# Side-chain swaps in a nanobody directed at the Trp operon repressor

The target was the Trp operon repressor from Luteibacter.

Target sequence: MKRRSLDPETPSDSAETSLCEALLGLSSVEEMRAFLHDLCTPAEIEVMVDRWRVVPHLLEGRSYREIHERTAVSITTIGRVARYLNQGNGGYMAAAARRNLGGDA

Starting nanobody, numbered sequentially rather than by an antibody scheme: EVQLVESGGGLVKPGGSLRLSCAASGFTLRWPIMAWFRQAPGKEREFVSKISPSGSIDYADSVKGRFTISRDNAKNSLYLQMNSLRAEDTAVYYCARRQIEPNGASYIWGQGTLVTVSS

Predicted starting complex, target first:
Amino acid sequence: MKRRSLDPETPSDSAETSLCEALLGLSSVEEMRAFLHDLCTPAEIEVMVDRWRVVPHLLEGRSYREIHERTAVSITTIGRVARYLNQGNGGYMAAAARRNLGGDA
Amino acid sequence: EVQLVESGGGLVKPGGSLRLSCAASGFTLRWPIMAWFRQAPGKEREFVSKISPSGSIDYADSVKGRFTISRDNAKNSLYLQMNSLRAEDTAVYYCARRQIEPNGASYIWGQGTLVTVSS
Repeated sequence: MKRRSLDPETPSDSAETSLCEALLGLSSVEEMRAFLHDLCTPAEIEVMVDRWRVVPHLLEGRSYREIHERTAVSITTIGRVARYLNQGNGGYMAAAARRNLGGDA
Repeated sequence: EVQLVESGGGLVKPGGSLRLSCAASGFTLRWPIMAWFRQAPGKEREFVSKISPSGSIDYADSVKGRFTISRDNAKNSLYLQMNSLRAEDTAVYYCARRQIEPNGASYIWGQGTLVTVSS
């Protein structure tokens, strides 16, 4: 009995680019929310929201302990977001800058 | 490796002008808060100016109206235009990048460039 093998399309930069273009094409918070809820599980949404909501606190210069106390987001998650703010791909900062978020320090 | 290299310091007469430059490497200067600080002989290092990713700018009261911070993202460089210089502006000027730390925030510093305002 032979096992079936799959030969799927090669994942490429074009697939990720296509997703990014779909996101950019949405024109309202309502459309974006609908898309994210279709795309993601409830758990995936929760993780993304937790990561995003600590960004302003970190930019304001709050300690990880204070952020944890304010948000209930784990120290591990806060530290991950901080690492990407310091030495990541610039995505958090690009979004924060467009929303005029960030520290008074 | 993150590096900040200041240049443009020198000797200038009161009322004169200088333009300081800071070349950044090892990171994209557009994203962090960038700042200028200065330290006069025998004094604590003090804030001069900062610019945020959004373009929000702050100045110390002592330099408002005389100094202008700017950046050129294509050259990955930060600038400080200093006009109407006074003797009390004499200091080593430091380019700085804000760094997020577990206890809050701190700065990564350049080596500094000396500005001397003297007759």

All structures and binding effects were predicted by computation, and none was measured.

## CDR3 and its neighbouring loops

The first candidate carried Pro102Asp in the binder's CDR3. The starting design, which served as the incumbent, had no reliable pose on the target, so the proline had no assignable contacts. The swap was predicted to diminish binding. The aspartate variant could not be placed either, although losing the proline ring may have loosened the loop.

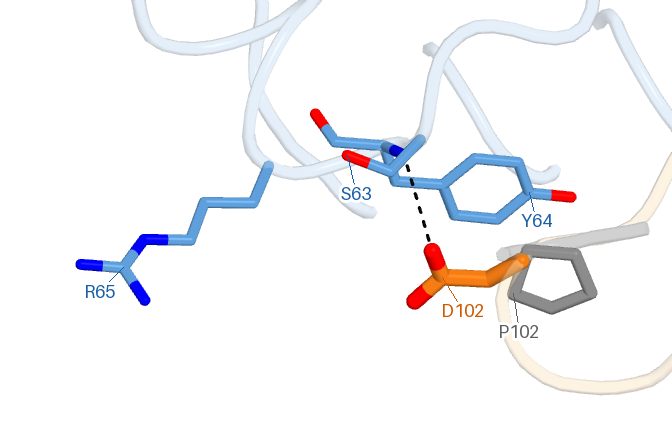
Pro102Asp is shown with the old side chain in gray, the new one in orange, and target Ser63, Tyr64 and Arg65 in blue. Throughout, dashed lines are the polar contacts of just the one model drawn; the description keeps to bonds found in a majority of the models.

Arg98Ile exchanged a long, positively charged CDR3 side chain, its partners unknown, for a branched hydrocarbon. The modelled interface deteriorated. The pose stayed uncertain, but isoleucine's inability to form side-chain hydrogen bonds or salt bridges offered a possible reason.

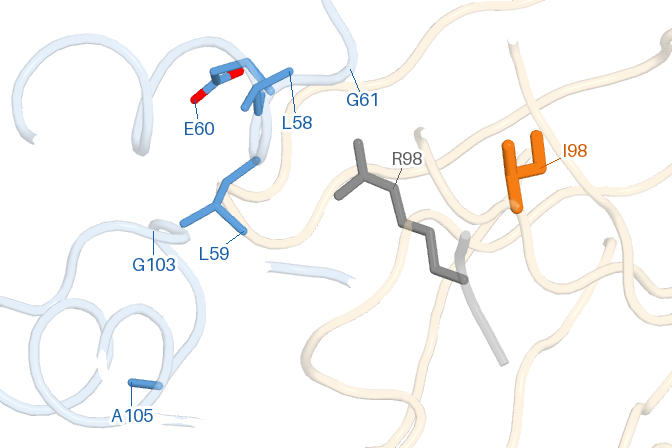
Arg98Ile is shown near target Leu58, Leu59, Glu60 and Gly61.

Trp31Glu+Arg98Gln placed an acid in CDR1 and a neutral amide in CDR3, replacing two residues without defined contacts. Binding was predicted to diminish, and no dependable pose emerged. The pair removed both an aromatic surface and a positive charge, so the cost could not be assigned to either swap.

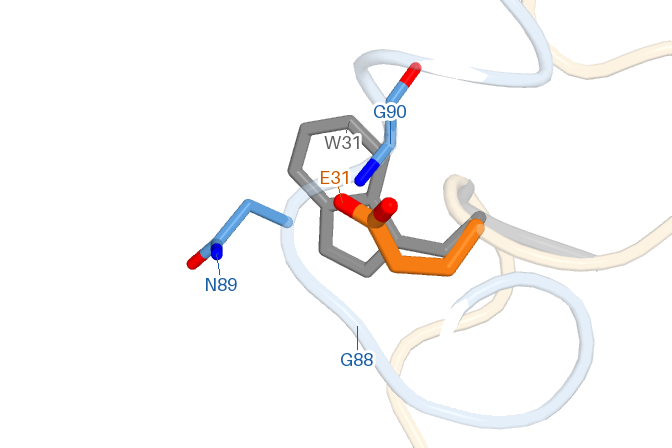
Trp31Glu is shown with target Gly88, Asn89 and Gly90, the old binder laid onto the new pose.

Ala105Asn introduced a polar amide in place of a CDR3 alanine whose surroundings were unresolved. The modelled interface deteriorated. With the asparagine equally hard to locate, no contact explained the result.

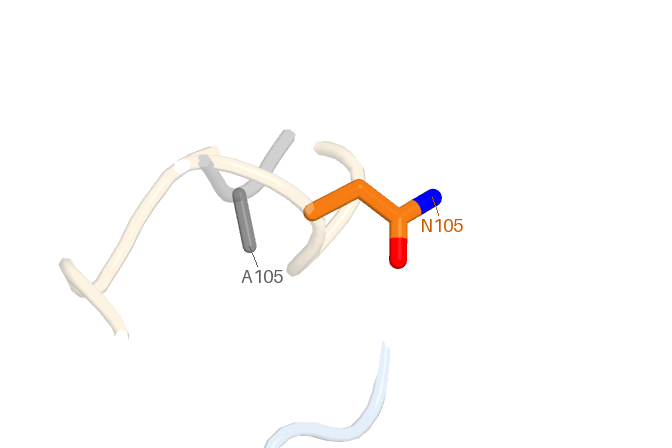
Ala105Asn is shown with the old binder overlaid on the new pose and no target residue close enough to draw.

Ser54Ile+Gly104Ile added branched hydrophobic bulk at two small residues in CDR2 and CDR3, neither with a known partner. This combination was predicted to diminish binding. Crowding at either site was conceivable, but the uncertain pose could not confirm it.

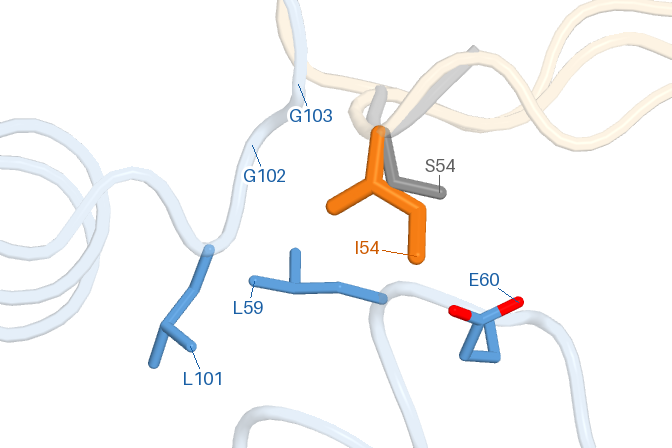
Ser54Ile is shown near target Leu59, Glu60 and Leu101, with the old binder superimposed on the new pose.

## The CDR1 tryptophan and the middle of CDR3

Trp31Phe kept an aromatic ring at a CDR1 position whose contacts remained undefined. The modelled interface deteriorated, again without a trustworthy pose. Phenylalanine is smaller than tryptophan and lacks its hydrogen-bond donor, though neither difference could be tied to a target residue.

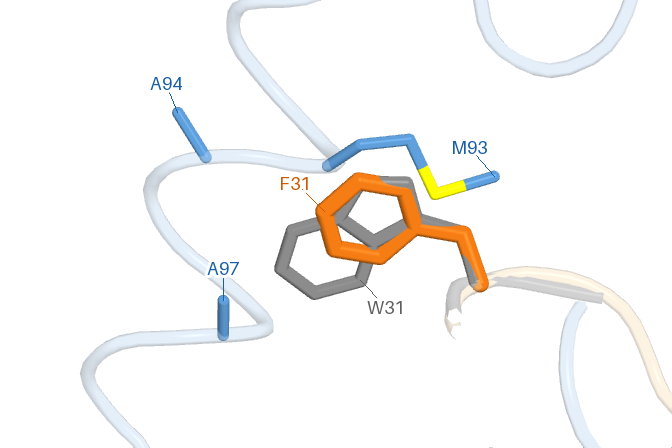
Trp31Phe is shown with target Met93, Ala94 and Ala97, the old binder laid onto the new pose.

Gly104Leu gave a hydrophobic side chain to the CDR3 glycine, which had no established contact. It was predicted to diminish binding, and the placement remained unclear. Glycine adopts backbone angles that other residues resist, so leucine may have strained the loop.

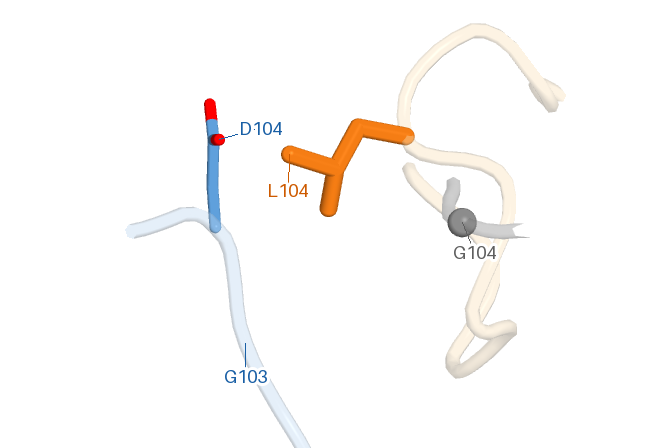
Gly104Leu is shown beside target Gly103 and Asp104, with the old binder overlaid on the new pose.

With Gly104Gln, the same glycine became a flexible polar residue. The modelled interface deteriorated and yielded no reliable contacts. Since polar and hydrophobic replacements had both fared poorly, the loss of glycine itself seemed the likelier cause.

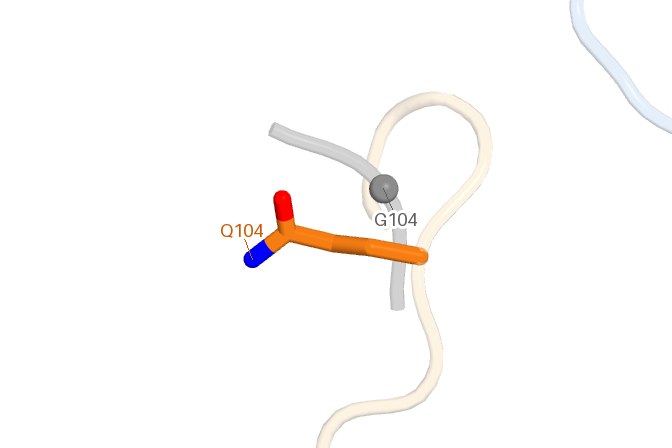
Gly104Gln is shown with the old binder superimposed on the new pose and no target residue within drawing range.

Trp31Thr replaced the unplaced CDR1 tryptophan with a small, hydroxyl-bearing residue. Predicted binding was essentially unchanged, and the incumbent was retained. The pose was still unsettled, but because threonine was tolerated where phenylalanine was not, size alone seemed a poor guide here.

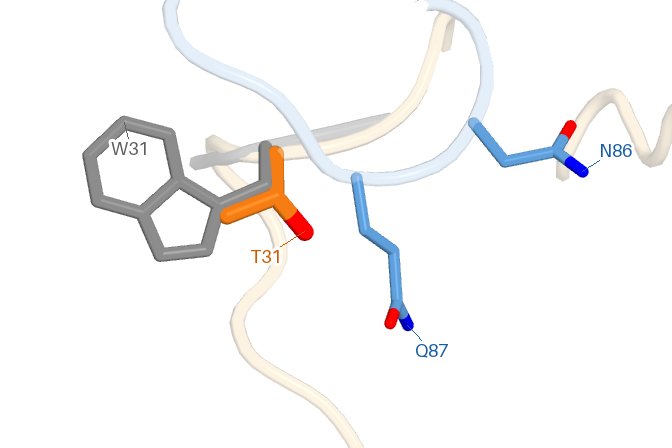
Trp31Thr is shown near target Asn86 and Gln87, the old binder laid onto the new pose.

Ile100Asn substituted a polar residue of similar size for a CDR3 isoleucine with no assignable partner. The modelled interface held roughly level, and the starting design stayed. As neither version docked convincingly, this said little about what the position would need in a defined complex.

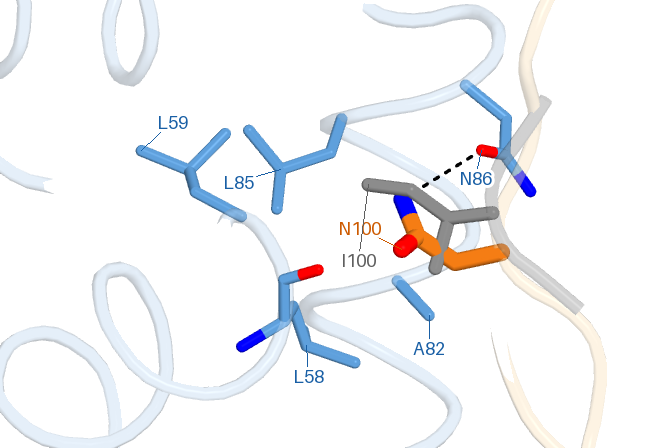
Ile100Asn is shown among target Leu58, Leu59, Ala82, Leu85 and Asn86.

## CDR2 and the flanks of CDR3

Ser54Ala+Ala105Leu removed a hydroxyl from CDR2 and enlarged a hydrophobic side chain in CDR3, at two positions without defined contacts. The modelled interface improved, and this candidate became the incumbent. A pose could now be read, in which binder Ala54 grazed target Ala97 and binder Leu105 rested against target Gly61. Glycine leaves its backbone accessible, and leucine plausibly had the reach to cover it, although the two swaps' contributions were not separated.

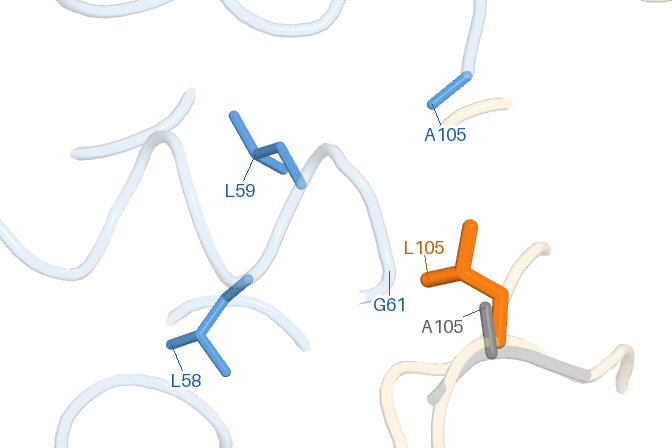
Binder Ala105Leu is shown with target Leu58, Leu59, Gly61 and Ala105.

In that incumbent, binder Arg98 donated a hydrogen bond to the backbone of target Leu59, and Arg98Phe put an aromatic ring in its place. Binding was predicted to diminish. The nanobody could no longer be positioned with confidence. Together with the isoleucine and glutamine candidates, this suggested a need for arginine's long, charged donor group, which bulk did not replace.

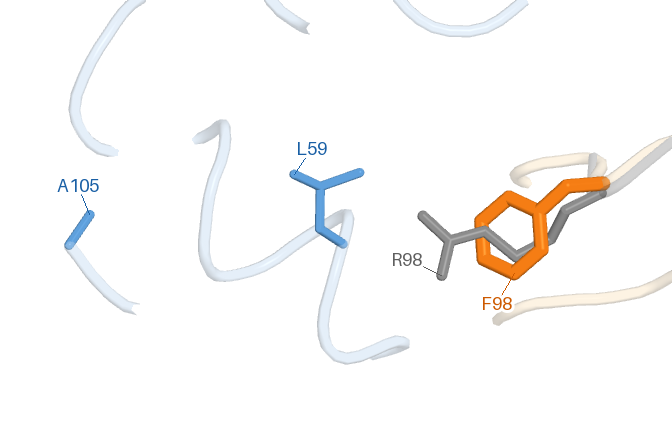
Arg98Phe is shown with target Leu59 and Ala105.

Ser56Asp+Gly104Arg introduced opposite charges at a CDR2 serine with no persistent target contact and at the CDR3 glycine, which only brushed target Gly61. The modelled interface deteriorated sharply, and the defined pose was lost. The earlier single swaps at binder Gly104 made the arginine a reasonable suspect, but a penalty from the aspartate could not be excluded.

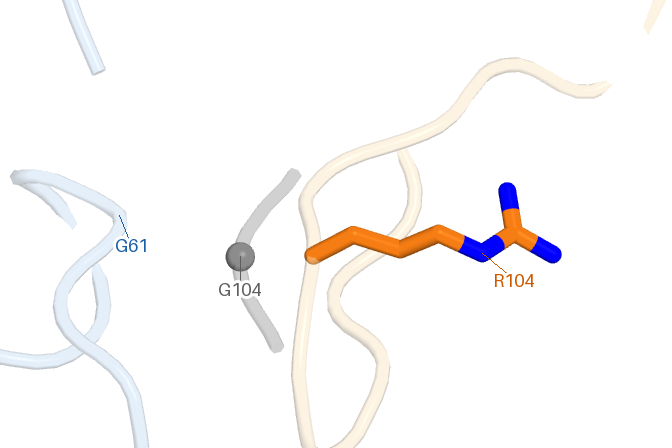
Gly104Arg is shown beside target Gly61.

## Contacts around target Asn86, Asp104 and Gly61

Arg97Met removed the CDR3 charged group that hydrogen-bonded to the backbone of target Asn86, while keeping a long side chain. Predicted binding stayed about the same, so the swap was not carried forward. Methionine made no lasting target contact. Elsewhere, binder Phe27 settled against target Asn86 and Gln87, while binder Trp31 left target Ala94 and met Asn89. This rearranged packing may have offset the missing bond.

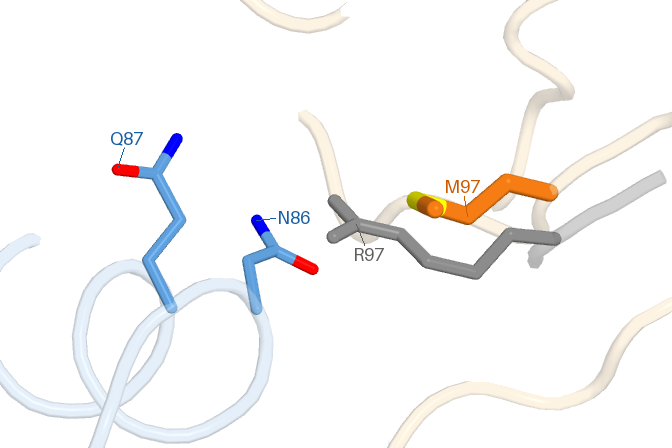
Arg97Met is shown with target Asn86 and Gln87.

Lys50Trp+Asn103Ile altered CDR2 and CDR3 together. Binder Lys50 had hydrogen-bonded to the backbone of target Asp104 and lain against target Ala105, whereas binder Asn103 had only skimmed target Gly61 and Ser63. The pair was predicted to diminish binding. Tryptophan preserved the packing but not the hydrogen bond, and isoleucine kept just a faint contact with Ser63. Losing a positive donor beside an acidic residue was a plausible cause, though neither swap was examined alone.

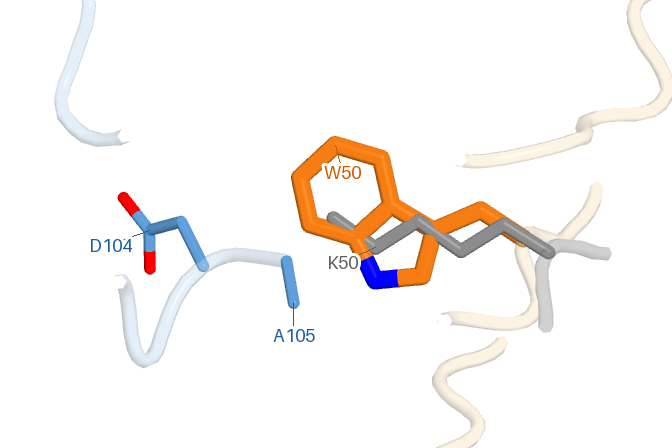
Lys50Trp is shown with target Asp104 and Ala105.

Leu105Phe made an aromatic residue of the CDR3 leucine that rested on target Gly61. The swap was predicted to boost binding and was carried forward. Phenylalanine spread across target Leu59, Glu60 and Gly61, suggesting that a broad, flat ring covered this helix end more fully. Contacts also appeared at the target's C-terminus: binder Ile33 packed against target Asp104, binder Lys50 formed a salt bridge with that aspartate, and binder Ser52 hydrogen-bonded to the backbone of target Ala105. Some of the benefit may therefore have come from a change in how the whole nanobody sat.

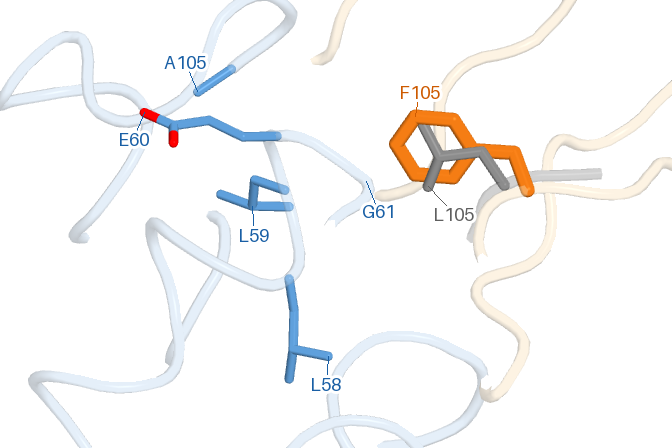
Leu105Phe is shown near target Leu58, Leu59, Glu60 and Gly61.

Pro32His replaced a CDR1 proline that had no consistent contact with the target. The modelled interface improved, making this candidate the incumbent. Histidine lay against target Asn86, binder Arg97 gained a hydrogen bond to target Gln87, and the bond from binder Arg98 to the backbone of target Leu59 reappeared. The polar ring probably suited the neighbouring amide, although releasing proline's backbone constraint could also have helped the loops settle.

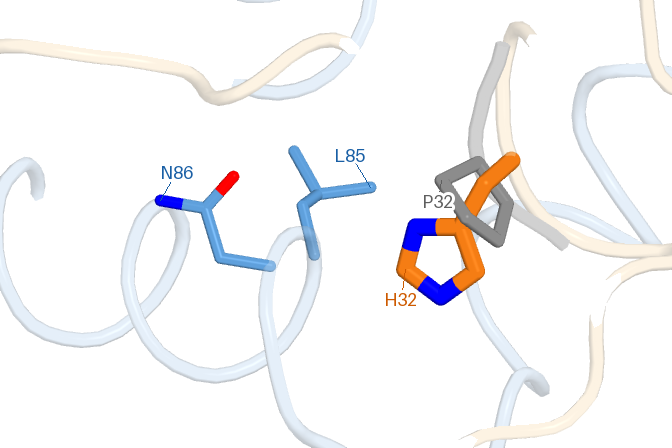
Pro32His is shown with target Leu85 and Asn86.

## The interface as a whole

The best design overall carried Pro32His+Ser54Ala+Ala105Phe relative to the start. Its modelled interface had improved greatly, although confidence in that interface was only moderate.

Final nanobody sequence: EVQLVESGGGLVKPGGSLRLSCAASGFTLRWHIMAWFRQAPGKEREFVSKISPAGSIDYADSVKGRFTISRDNAKNSLYLQMNSLRAEDTAVYYCARRQIEPNGFSYIWGQGTLVTVSS

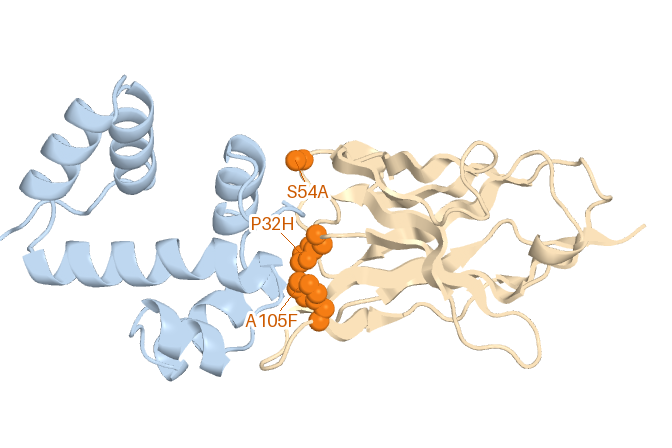
The whole final complex is shown with the target in pale blue, the binder in pale orange, and side chains that differ from the start as orange spheres.

The predictions favored a binder that laid nonpolar side chains on the target's helices. At binder position 105, phenylalanine was preferred to leucine, and in the final model it covered target Glu60 and Gly61. Binder Trp31 lay on target Gly90, Met93 and Ala94, with binder Pro53 also meeting Met93. The small binder Ala54 fitted against target Ala97 while forming a backbone hydrogen bond with target Ala105. In CDR3, Ile100 contacted target Leu58 and Leu85, and Pro102 engaged target Tyr64 through both packing and a backbone hydrogen bond. The case for Trp31 and Ile100 rested mainly on the final pose, since each had tolerated a polar replacement in the starting design.

Two polar regions called for different chemistry. Around target Asn86 and Gln87, the models favored a histidine at binder position 32, accompanied by hydrogen bonds from the binder's Gly26 and Ile100 backbones and from Arg97, which had earlier appeared replaceable. Around target Asp104, they favored long, positive side chains at binder positions 50 and 98, both forming salt bridges, with support from binder Ile33 and Ser52. Binder Asp58 left a like charge near that aspartate, a possible liability that no candidate addressed.

The predictions argued against hydrophobic replacement of binder Arg98 and, less certainly, Lys50, and against phenylalanine at 31, aspartate at 102 or asparagine at 105. They also consistently favored leaving binder position 104 as glycine.